User: The patch of the bacterial RNA-binding protein KhpA considered here sets a mixed problem: greasy helix surface lies close to positive, negative and amide side chains, so a binder has to fill some spots and pair charge or hydrogen bonds at others. An antibody Fv is the starting point.
Target, KhpA from Spirochaetia: MSQATDFIEYVLENIVSQPDQLKLNEIEGPEESIIEVRVADEDVGKVIGKSGSVARALRNVVNAIGLKDDANYSVEIID
Starting antibody, heavy then light chain: VH: QVQLQESGAEVMKPGASVKISCKATGYVGRYIFFEWVKQRPGHGLEWIGEIALYDGDTYYNEKFKGKATFTADTSSNTAYMQLSSLTSEDSAVYYCARAHNEKQYWGQGTTLTVSS VL: DIELTQSPATLSVTPGDSVSLSCRASQSVLFDLHWYQQKSHESPRLLIKYARKSVSGIPSRFSGSGSGTDFTLSINSVETEDFGMYFCQQIRSLPFTFGGGTKLEIK

Folding the sequences together gives this model.
Amino acid sequence: MSQATDFIEYVLENIVSQPDQLKLNEIEGPEESIIEVRVADEDVGKVIGKSGSVARALRNVVNAIGLKDDANYSVEIID
Amino acid sequence: QVQLQESGAEVMKPGASVKISCKATGYVGRYIFFEWVKQRPGHGLEWIGEIALYDGDTYYNEKFKGKATFTADTSSNTAYMQLSSLTSEDSAVYYCARAHNEKQYWGQGTTLTVSS
Amino acid sequence: DIELTQSPATLSVTPGDSVSLSCRASQSVLFDLHWYQQKSHESPRLLIKYARKSVSGIPSRFSGSGSGTDFTLSINSVETEDFGMYFCQQIRSLPFTFGGGTKLEIK
């Protein structure tokens, strides 16, 4: 687990109503590492946020982590 | 592959209203946003606003409040933009775009001509 | 509204030249900036997402850098297919405004 995935897990387990259903999977690809995020159906809207604000904030922070790690992370919220 | 198909070109008179459609085909996730962009000849791109397909929630750029109205039909994966009280300043190419996760898809553009 | 200022307005180059296009934001947008290419009679195409991240299917000669208020799109060894318009867009703060564009044209 990268620091990026750990960060997302820490934040989301404090946002969602069903933290036991939070699952993260990191898939390393040729151009980027994809962090897949699965939550309970009722929590997907919380992870995305108004106008995508929460998802965009998560992506911004993992972009900063990726810059330091010389890596590209993308966040995919599975819906 | 995901594709966005916009409705065809329109020629309208001042004062009229027009409704532009944007239909998504291919895989379309549940939590997506349709965005609308205006481009006049020789001008840049102007972001008009967005509609969240899953709940119909909208945001309008203040410049387009009262001009643009967004709706969506989730059963057909189609977003609509209505432009009211048309003037020559509304003559432009209008793009729809879909954002889902970190991917974007753009429609082919709809040309609107408003002539007196 | 966050204003994006692109410079230069027009850039005339010969194929094989390497170029840099500038986008400056009126306030910090962090990494929340996208770059687009638009060729004549086509829709915009996403080139670089979140200031510096590559987009699948985009040639590696395109790269992005910067954060906060100053951003650069670099094209290493311009090809004839690269001529057209280039726009930046911030996605930090609604409304998600675009820059005025840079025209890349053949010298």
Numbers run sequentially along each chain. How far can the answers be trusted?

Model: Both the structures and the effects on binding are computed estimates, and no experiment has tested them. On the target, Val44, Ile48, Ala64 and Leu67 are greasy, Lys50, Arg56 and Arg59 are positive, Glu31, Glu76 and Asp79 are negative, and Asn60, Asn63 and Asn72 offer amides.

User: Step 1 is heavy-chain N101L + light-chain D32Y, in CDR-H3 and CDR-L1. What happens?

Model: The pair is predicted to be strongly harmful, so the start remains the running best. Heavy-chain Asn101 had hydrogen-bonded to target Arg59 and the backbone of target Ile77, and lain against target Glu76. Light-chain Asp32 had touched target Arg56 and hydrogen-bonded to target Asn60. The new complex is modelled too uncertainly to read contacts from. One likely factor is that leucine's side chain cannot hydrogen-bond as asparagine's does.

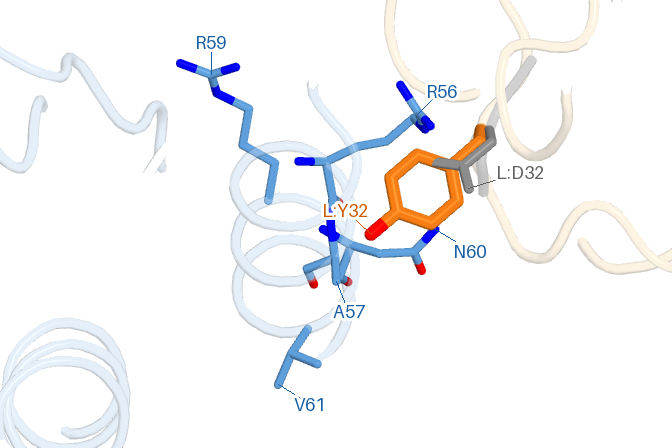
Light-chain D32Y laid onto the earlier pose, old side chain gray, new one orange, target residues including Arg56 and Asn60 blue. These views use one predicted model apiece and draw its polar contacts as dashes; the discussion ignores those that don't recur across predictions.

User: Step 2 is heavy-chain G29H + light-chain D32Y. Does a different partner, in CDR-H1, change the picture?

Model: No, this is again predicted to be strongly harmful, and the start stays. Heavy-chain Gly29 had only grazed target Asp79, while light-chain Asp32 held the same two contacts as before. Again the model gives no dependable placement. Tyrosine is much bulkier than aspartate, so crowding at light-chain 32 is a plausible cause, though the histidine could contribute.

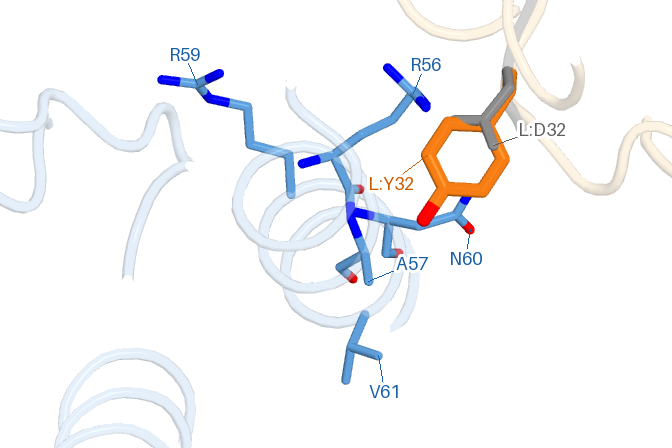
Light-chain D32Y laid onto the earlier pose, near target Arg56 and Asn60.

User: Step 3 is light-chain D32R + V55Y, in CDR-L1 and CDR-L2. What does a positive charge do at position 32?

Model: The combination is predicted to be strongly harmful, and the start is kept. Light-chain Asp32 sat against target Arg56; arginine there would probably put two positive charges close together. Light-chain Val55 merely brushed target Glu31. Since the new pose is unreliable, the tyrosine's share cannot be judged.

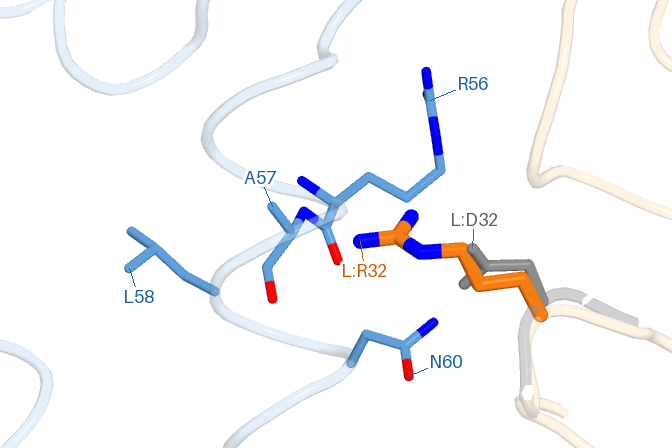
Light-chain D32R laid onto the earlier pose, near target Arg56 and Asn60.

User: Step 4 is light-chain Y50I + F96L, which trades two aromatic rings in CDR-L2 and CDR-L3 for aliphatic side chains. And the outcome?

Model: It is predicted to be strongly harmful; the start stands. Light-chain Tyr50 had packed on target Arg59 and bonded through its backbone to target Asn63, but Ile50 only grazes Asn63. Light-chain Phe96 had covered target Arg56, and Leu96 holds nothing steadily. Heavy-chain Glu102 and light-chain Arg52 and Ile91 also lose contacts. Losing the flat rings probably leaves the two target arginines less well covered.

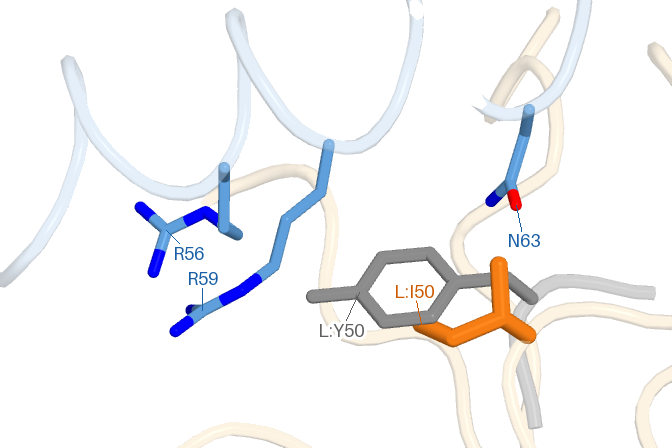
Light-chain Y50I beside target Arg56, Arg59 and Asn63.

User: Step 5 is heavy-chain Y31L + light-chain F31Y, one mutation in each chain's first CDR. Are these gentle swaps?

Model: They are predicted to be harmful, and the start is retained. Heavy-chain Tyr31 had packed on target Val44, Ile48 and Asp79, with a backbone hydrogen bond to Asp79; Leu31 keeps no steady contact. Light-chain Phe31 had packed on target Asn60, Asn63, Ala64 and Leu67, whereas Tyr31 just skims Asn60. The added hydroxyl may suit the greasy part of that pocket poorly. The two effects cannot be separated.

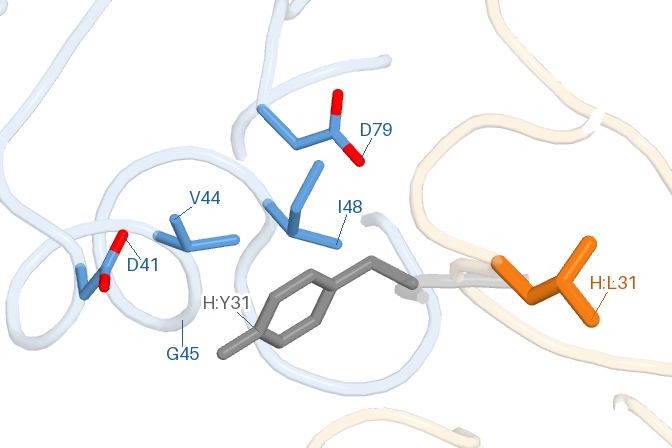
Heavy-chain Y31L beside target Val44, Ile48 and Asp79.

User: Step 6 is heavy-chain Y54M + light-chain S56N, both in second CDRs. Does either matter?

Model: Together they are predicted to be harmless, with no real change, so they are not carried forward. Heavy-chain position 54 has no steady target contact before or after. Light-chain Ser56 had brushed target Glu31, and Asn56 does not hold it. Small gains by heavy-chain Tyr31 and Asn101 accompany the loss of light-chain Phe96's packing on target Arg56. Positions this peripheral probably have little influence.

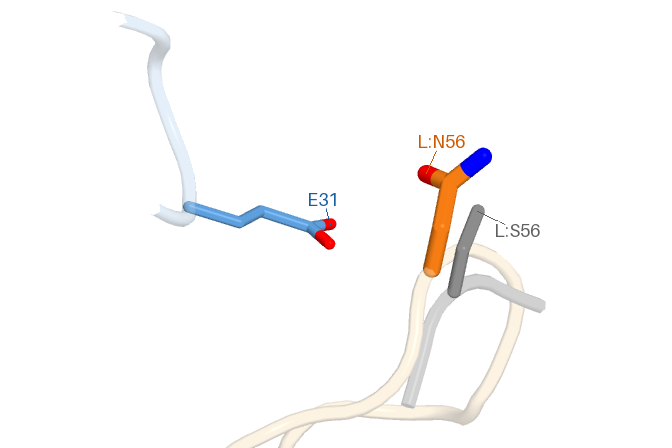
Light-chain S56N near target Glu31.

User: Step 7 is light-chain D32N + V55A. Position 32 now becomes neutral at nearly the same size. What follows?

Model: This is predicted to be helpful, and both mutations enter the running best. Light-chain Asn32 keeps the hydrogen bond to target Asn60 but gives up the packing on target Arg56. Ala55 loses Val55's faint touch on target Glu31, and heavy-chain Tyr31 gains packing on target Gly45. These contacts do not really explain the improvement, nor do they show which mutation brings it.

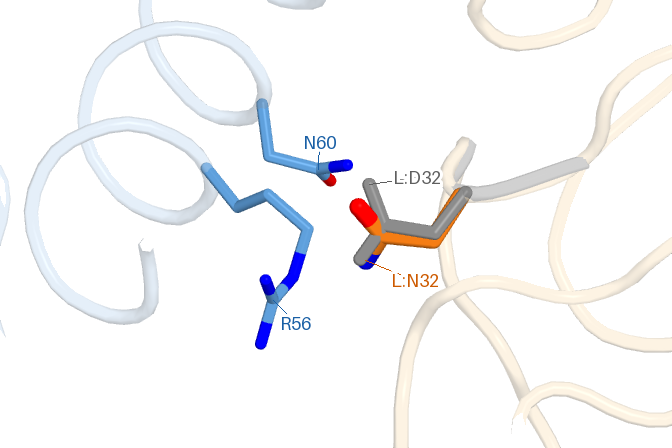
Light-chain D32N beside target Arg56 and Asn60.

User: Step 8 is heavy-chain E102Q + light-chain Y50H, in CDR-H3 and CDR-L2. Is glutamine close enough to glutamate?

Model: The pair is predicted to be strongly harmful, leaving the running best unchanged. Heavy-chain Glu102 had formed a salt bridge with target Arg59, packed on Arg59 and target Ser74, and hydrogen-bonded to the backbone of target Val75. Neutral glutamine cannot make that salt bridge, a probable part of the loss. Light-chain Tyr50 also touched target Arg59, so histidine may share the blame; the modelled pose is too unsure to tell.

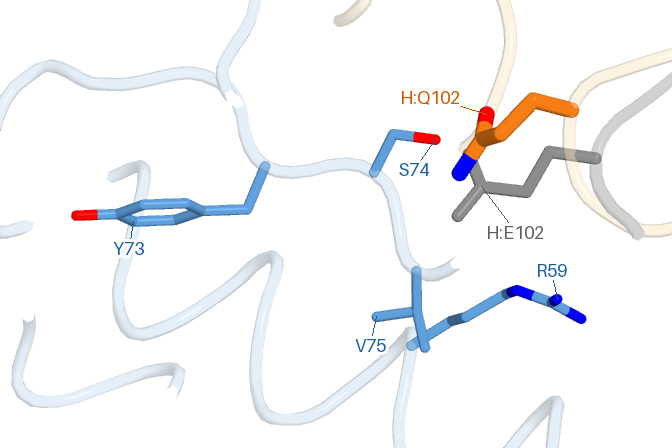
Heavy-chain E102Q laid onto the earlier pose, near target Arg59, Ser74 and Val75.

User: Step 9 is heavy-chain E50H + light-chain K53F, both in second CDRs. Can an aromatic ring help at light-chain 53?

Model: The combination is predicted to be harmful, and the running best holds. Light-chain Phe53 packs on target Arg59, Asn63 and Asn72, but loses lysine's hydrogen bond to the backbone of target Tyr73. Its side chain has no polar group to replace that bond, which may matter. Heavy-chain His50 still bonds to target Ser51 and packs on it. Elsewhere, heavy-chain Tyr31 lets go of target Asp79, and heavy-chain Asn101 of target Arg59.

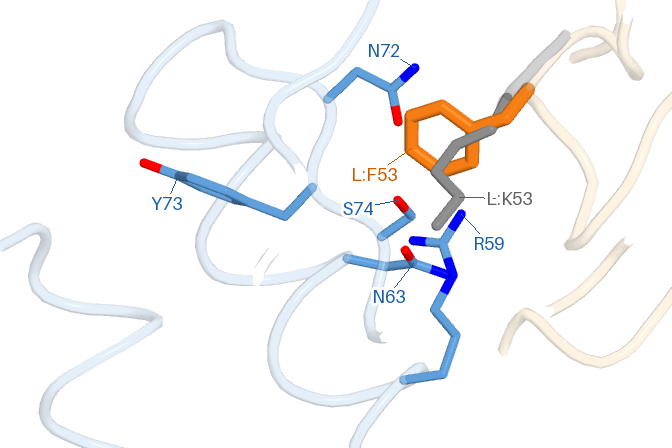
Light-chain K53F near target Arg59, Asn63, Asn72 and Tyr73.

User: Step 10 is heavy-chain R30V + N101F, in CDR-H1 and CDR-H3. What becomes of the polar contacts?

Model: Many vanish: the pair is predicted to be strongly harmful and is dropped. Heavy-chain Arg30 had bonded to target Asp79 through both backbone and side chain, and Val30 holds nothing steadily. Heavy-chain Phe101 packs on target Ile48 but gives up Asn101's contacts with target Arg59, Glu76 and Ile77. Phenylalanine's inability to hydrogen-bond through its side chain likely contributes. Heavy-chain Tyr31 also loses target Asp79, despite some new packing by heavy-chain Glu50 and Glu102.

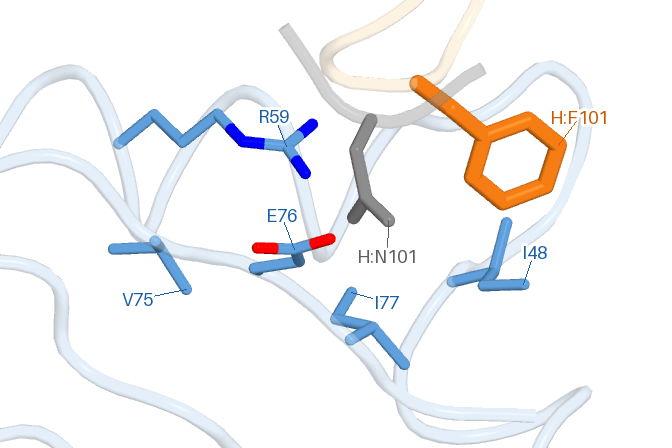
Heavy-chain N101F near target Ile48, Arg59, Glu76 and Ile77.

User: Step 11 is heavy-chain R30L + F33I, both in CDR-H1. Does greasy leucine do any better at position 30?

Model: No, the pair is predicted to be strongly harmful, and the running best stays. Heavy-chain Leu30 does pack on target Val44 and Asp79, but it lacks the positive charge that suits an aspartate, a likely weakness. Heavy-chain Phe33 had packed on target Ile48, Ser51 and Gly52; Ile33 only skims its neighbors. Heavy-chain Tyr31 loses target Val44 and Asp79 too.

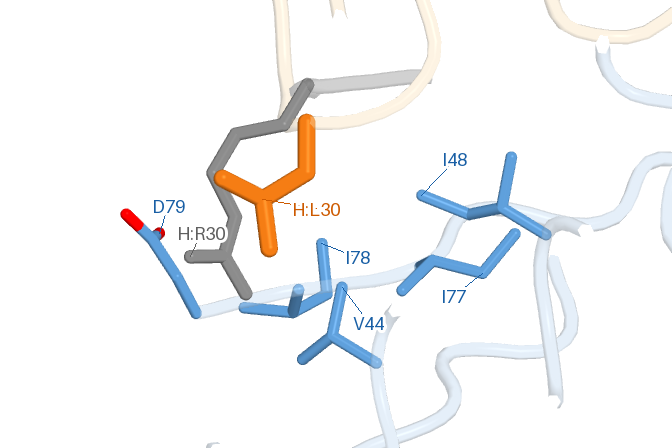
Heavy-chain R30L, with the old binder laid onto the new pose, near target Val44, Ile48 and Asp79.

User: Step 12 is light-chain L30I + F31G, neighbors in CDR-L1. What does removing the ring at 31 do?

Model: The pair is predicted to be harmful and is not kept. Light-chain Phe31 had packed on target Asn63, Ala64 and Leu67 and bonded through its backbone to target Asn60; Gly31 barely meets Asn60. Glycine has no side chain to fill the space, the likeliest reason. Light-chain position 30 grazes Asn60 either way. Light-chain Lys53 gains a bond to target Asn63, while light-chain Tyr50 and Arg52 each lose one there.

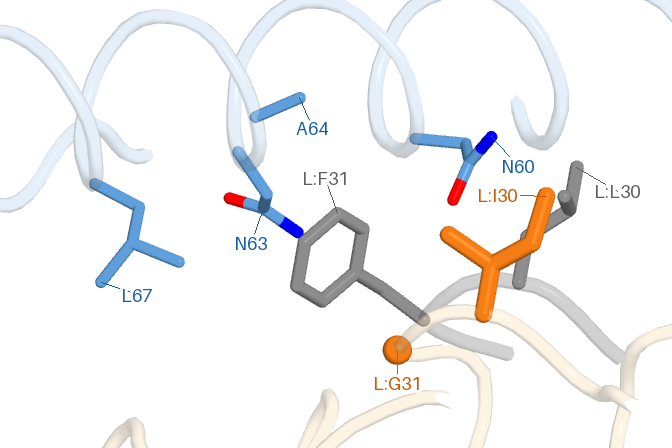
Light-chain L30I + F31G near target Asn60, Asn63, Ala64 and Leu67.

User: Step 13 is heavy-chain Q104V + light-chain S54R, in CDR-H3 and CDR-L2. Is there anything for the arginine to meet?

Model: There is, and the pair is predicted to be helpful; both mutations join the running best. Light-chain Ser54 had no steady contact, whereas Arg54 forms a salt bridge with target Glu31, a natural pairing of opposite charges. Light-chain Lys53 also gains packing on target Asn72. Heavy-chain position 104 touches nothing before or after, so the arginine is the likelier contributor, though it was not tested alone.

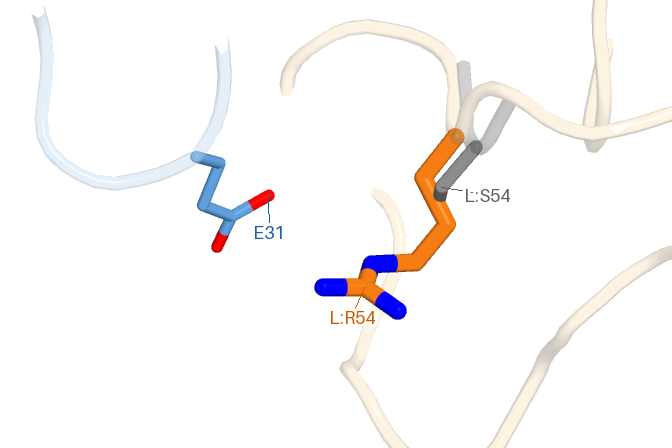
Light-chain S54R beside target Glu31.

User: Step 14 is heavy-chain R30K + K103D, in CDR-H1 and CDR-H3. One mutation keeps a positive charge and the other reverses it. What is the result?

Model: The pair is predicted to be helpful, and both are carried forward. Heavy-chain Lys30 keeps arginine's packing on target Asp79 and the backbone hydrogen bond to it, plausibly because it retains the positive charge. Heavy-chain Asp103 gives up lysine's salt bridge with target Glu76, which would not by itself suggest a gain. Heavy-chain Tyr59 newly packs on target Lys50 and Ser51 and bonds to Ser51's backbone, but neither mutation can be credited separately.

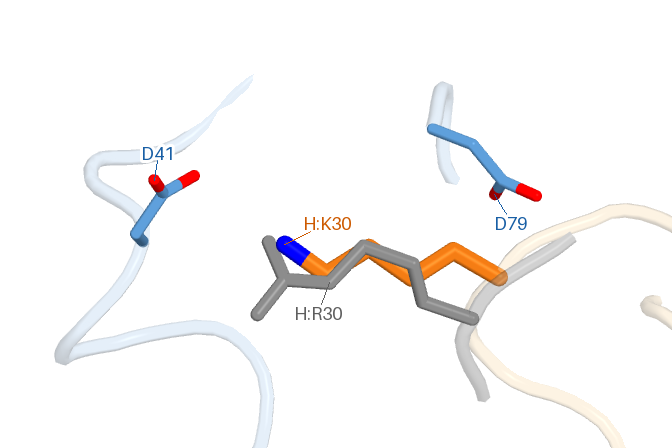
Heavy-chain R30K near target Asp41 and Asp79.

User: Step 15 is heavy-chain E50I + light-chain Y50Q, both in second CDRs. How do these fare?

Model: They are predicted to be harmful, so the running best is unchanged. Heavy-chain Glu50 had hydrogen-bonded to target Ser51; Ile50, with no polar side-chain group, only brushes it, a probable cost. Light-chain Gln50 loses tyrosine's packing on target Arg59 and its backbone bond to target Asn63. Heavy-chain Tyr59 drops its contacts with target Lys50 and Ser51, and heavy-chain Asp103 comes near the like charge of target Glu76.

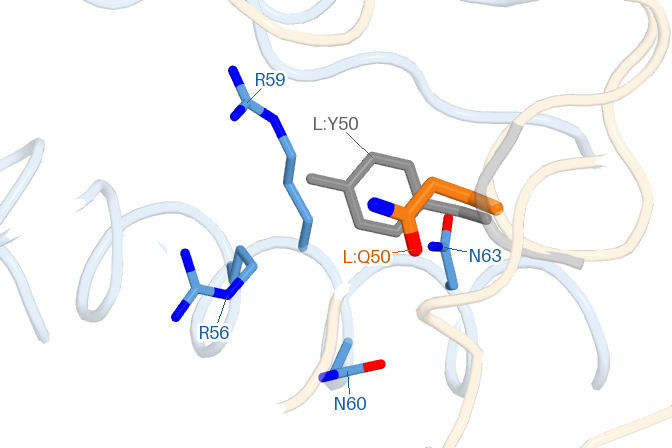
Light-chain Y50Q near target Arg59, Asn60 and Asn63.

User: Step 16 is heavy-chain E50Q + light-chain F31N. Can amides serve at both places?

Model: The pair is predicted to be strongly harmful and is set aside. Light-chain Asn31 just grazes target Asn63 and Ala64, where phenylalanine had packed firmly and reached Leu67; a small polar group is probably a poor filler there. Heavy-chain Gln50 loses the bond to target Ser51, and heavy-chain Tyr59 again lets go. A new salt bridge from heavy-chain Asp57 to target Lys50 does not offset this in the prediction.

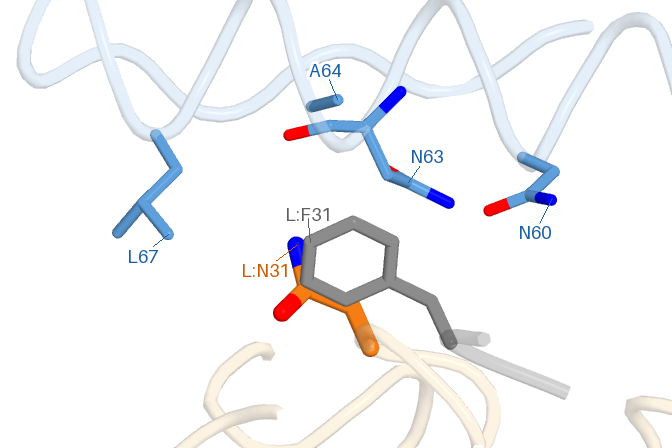
Light-chain F31N near target Asn60, Asn63, Ala64 and Leu67.

User: Step 17 is heavy-chain G29R + light-chain F31G. Could an extra positive charge near target Asp79 make up for a missing ring?

Model: Apparently not: the pair is predicted to be harmful, and the running best remains. Heavy-chain Arg29 does form a salt bridge with target Asp79, but heavy-chain Lys30 loses its packing there. Light-chain Gly31 has no steady contact, and the emptied space is the likelier problem. Heavy-chain Glu50 also loses target Ser51, despite new contacts from heavy-chain Asp57 and light-chain Tyr50 and Lys53.

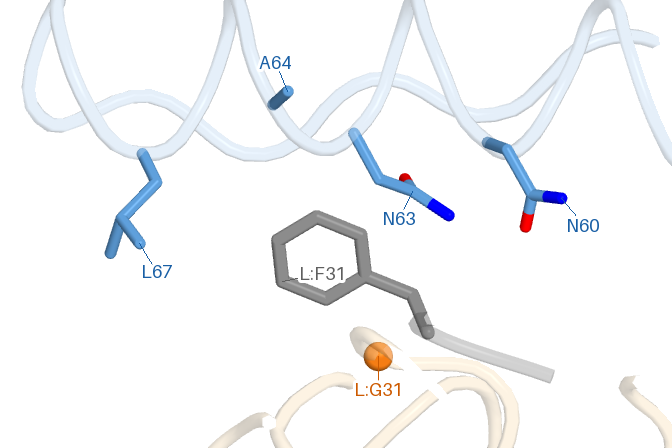
Light-chain F31G near target Asn60, Asn63, Ala64 and Leu67.

User: Step 18 is heavy-chain Y31N + F33Q, putting two amides in CDR-H1. Do they hold on?

Model: Only in part; the pair is predicted to be harmful and is not adopted. Heavy-chain Asn31 keeps tyrosine's packing on target Val44, Ile48 and Asp79 and adds a backbone bond to Asp79. Heavy-chain Gln33, however, loses phenylalanine's packing on target Ile48 and only skims Ser51 and Gly52. Polar glutamine is probably a weaker match for that greasy isoleucine.

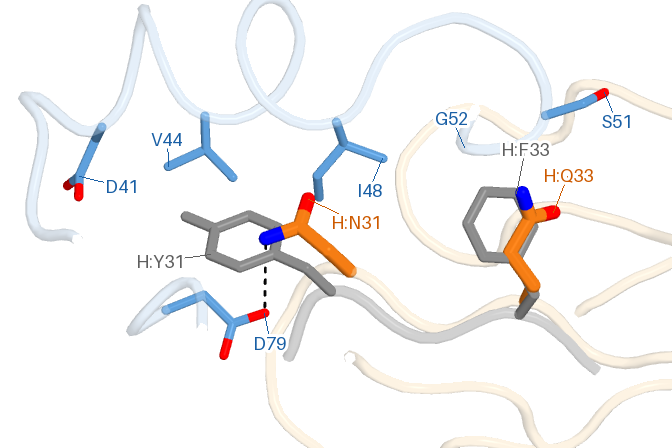
Heavy-chain Y31N + F33Q near target Val44, Ile48, Ser51 and Asp79.

User: Which design comes out on top, and what does this target want from a binder?

Model: The best is the design from step 14, predicted to be far better than the start. It carries heavy-chain R30K, K103D and Q104V with light-chain D32N, S54R and V55A.
Best design, heavy then light chain: VH: QVQLQESGAEVMKPGASVKISCKATGYVGKYIFFEWVKQRPGHGLEWIGEIALYDGDTYYNEKFKGKATFTADTSSNTAYMQLSSLTSEDSAVYYCARAHNEDVYWGQGTTLTVSS VL: DIELTQSPATLSVTPGDSVSLSCRASQSVLFNLHWYQQKSHESPRLLIKYARKRASGIPSRFSGSGSGTDFTLSINSVETEDFGMYFCQQIRSLPFTFGGGTKLEIK

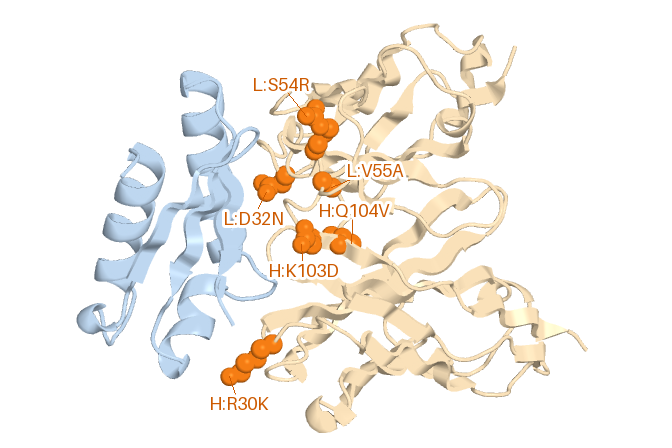
The whole final complex, target pale blue and binder pale orange, with side chains that differ from the start as orange spheres.

Model: The predictions favor an aromatic ring at light-chain 31, against target Ala64 and Leu67. Phenylalanine is preferred: tyrosine, asparagine and glycine all appear in harmful pairs. They also favor tyrosine at light-chain 50 over target Arg59, and phenylalanine at heavy-chain 33 against target Ile48. Heavy-chain 30 seems to want a positive charge facing target Asp79, since lysine sits in a helpful pair while valine and leucine do not. Heavy-chain Glu102, paired with target Arg59, and heavy-chain Asn101 and Glu50, with their hydrogen bonds, look worth keeping. At light-chain 32, small asparagine is favored over tyrosine or arginine, and at light-chain 54 an arginine can reach target Glu31. What to avoid is trading these rings, charges and hydrogen bonds for side chains that cannot replace them. Every mutation was tried with a partner, so each of these lessons is a lean, not a proof.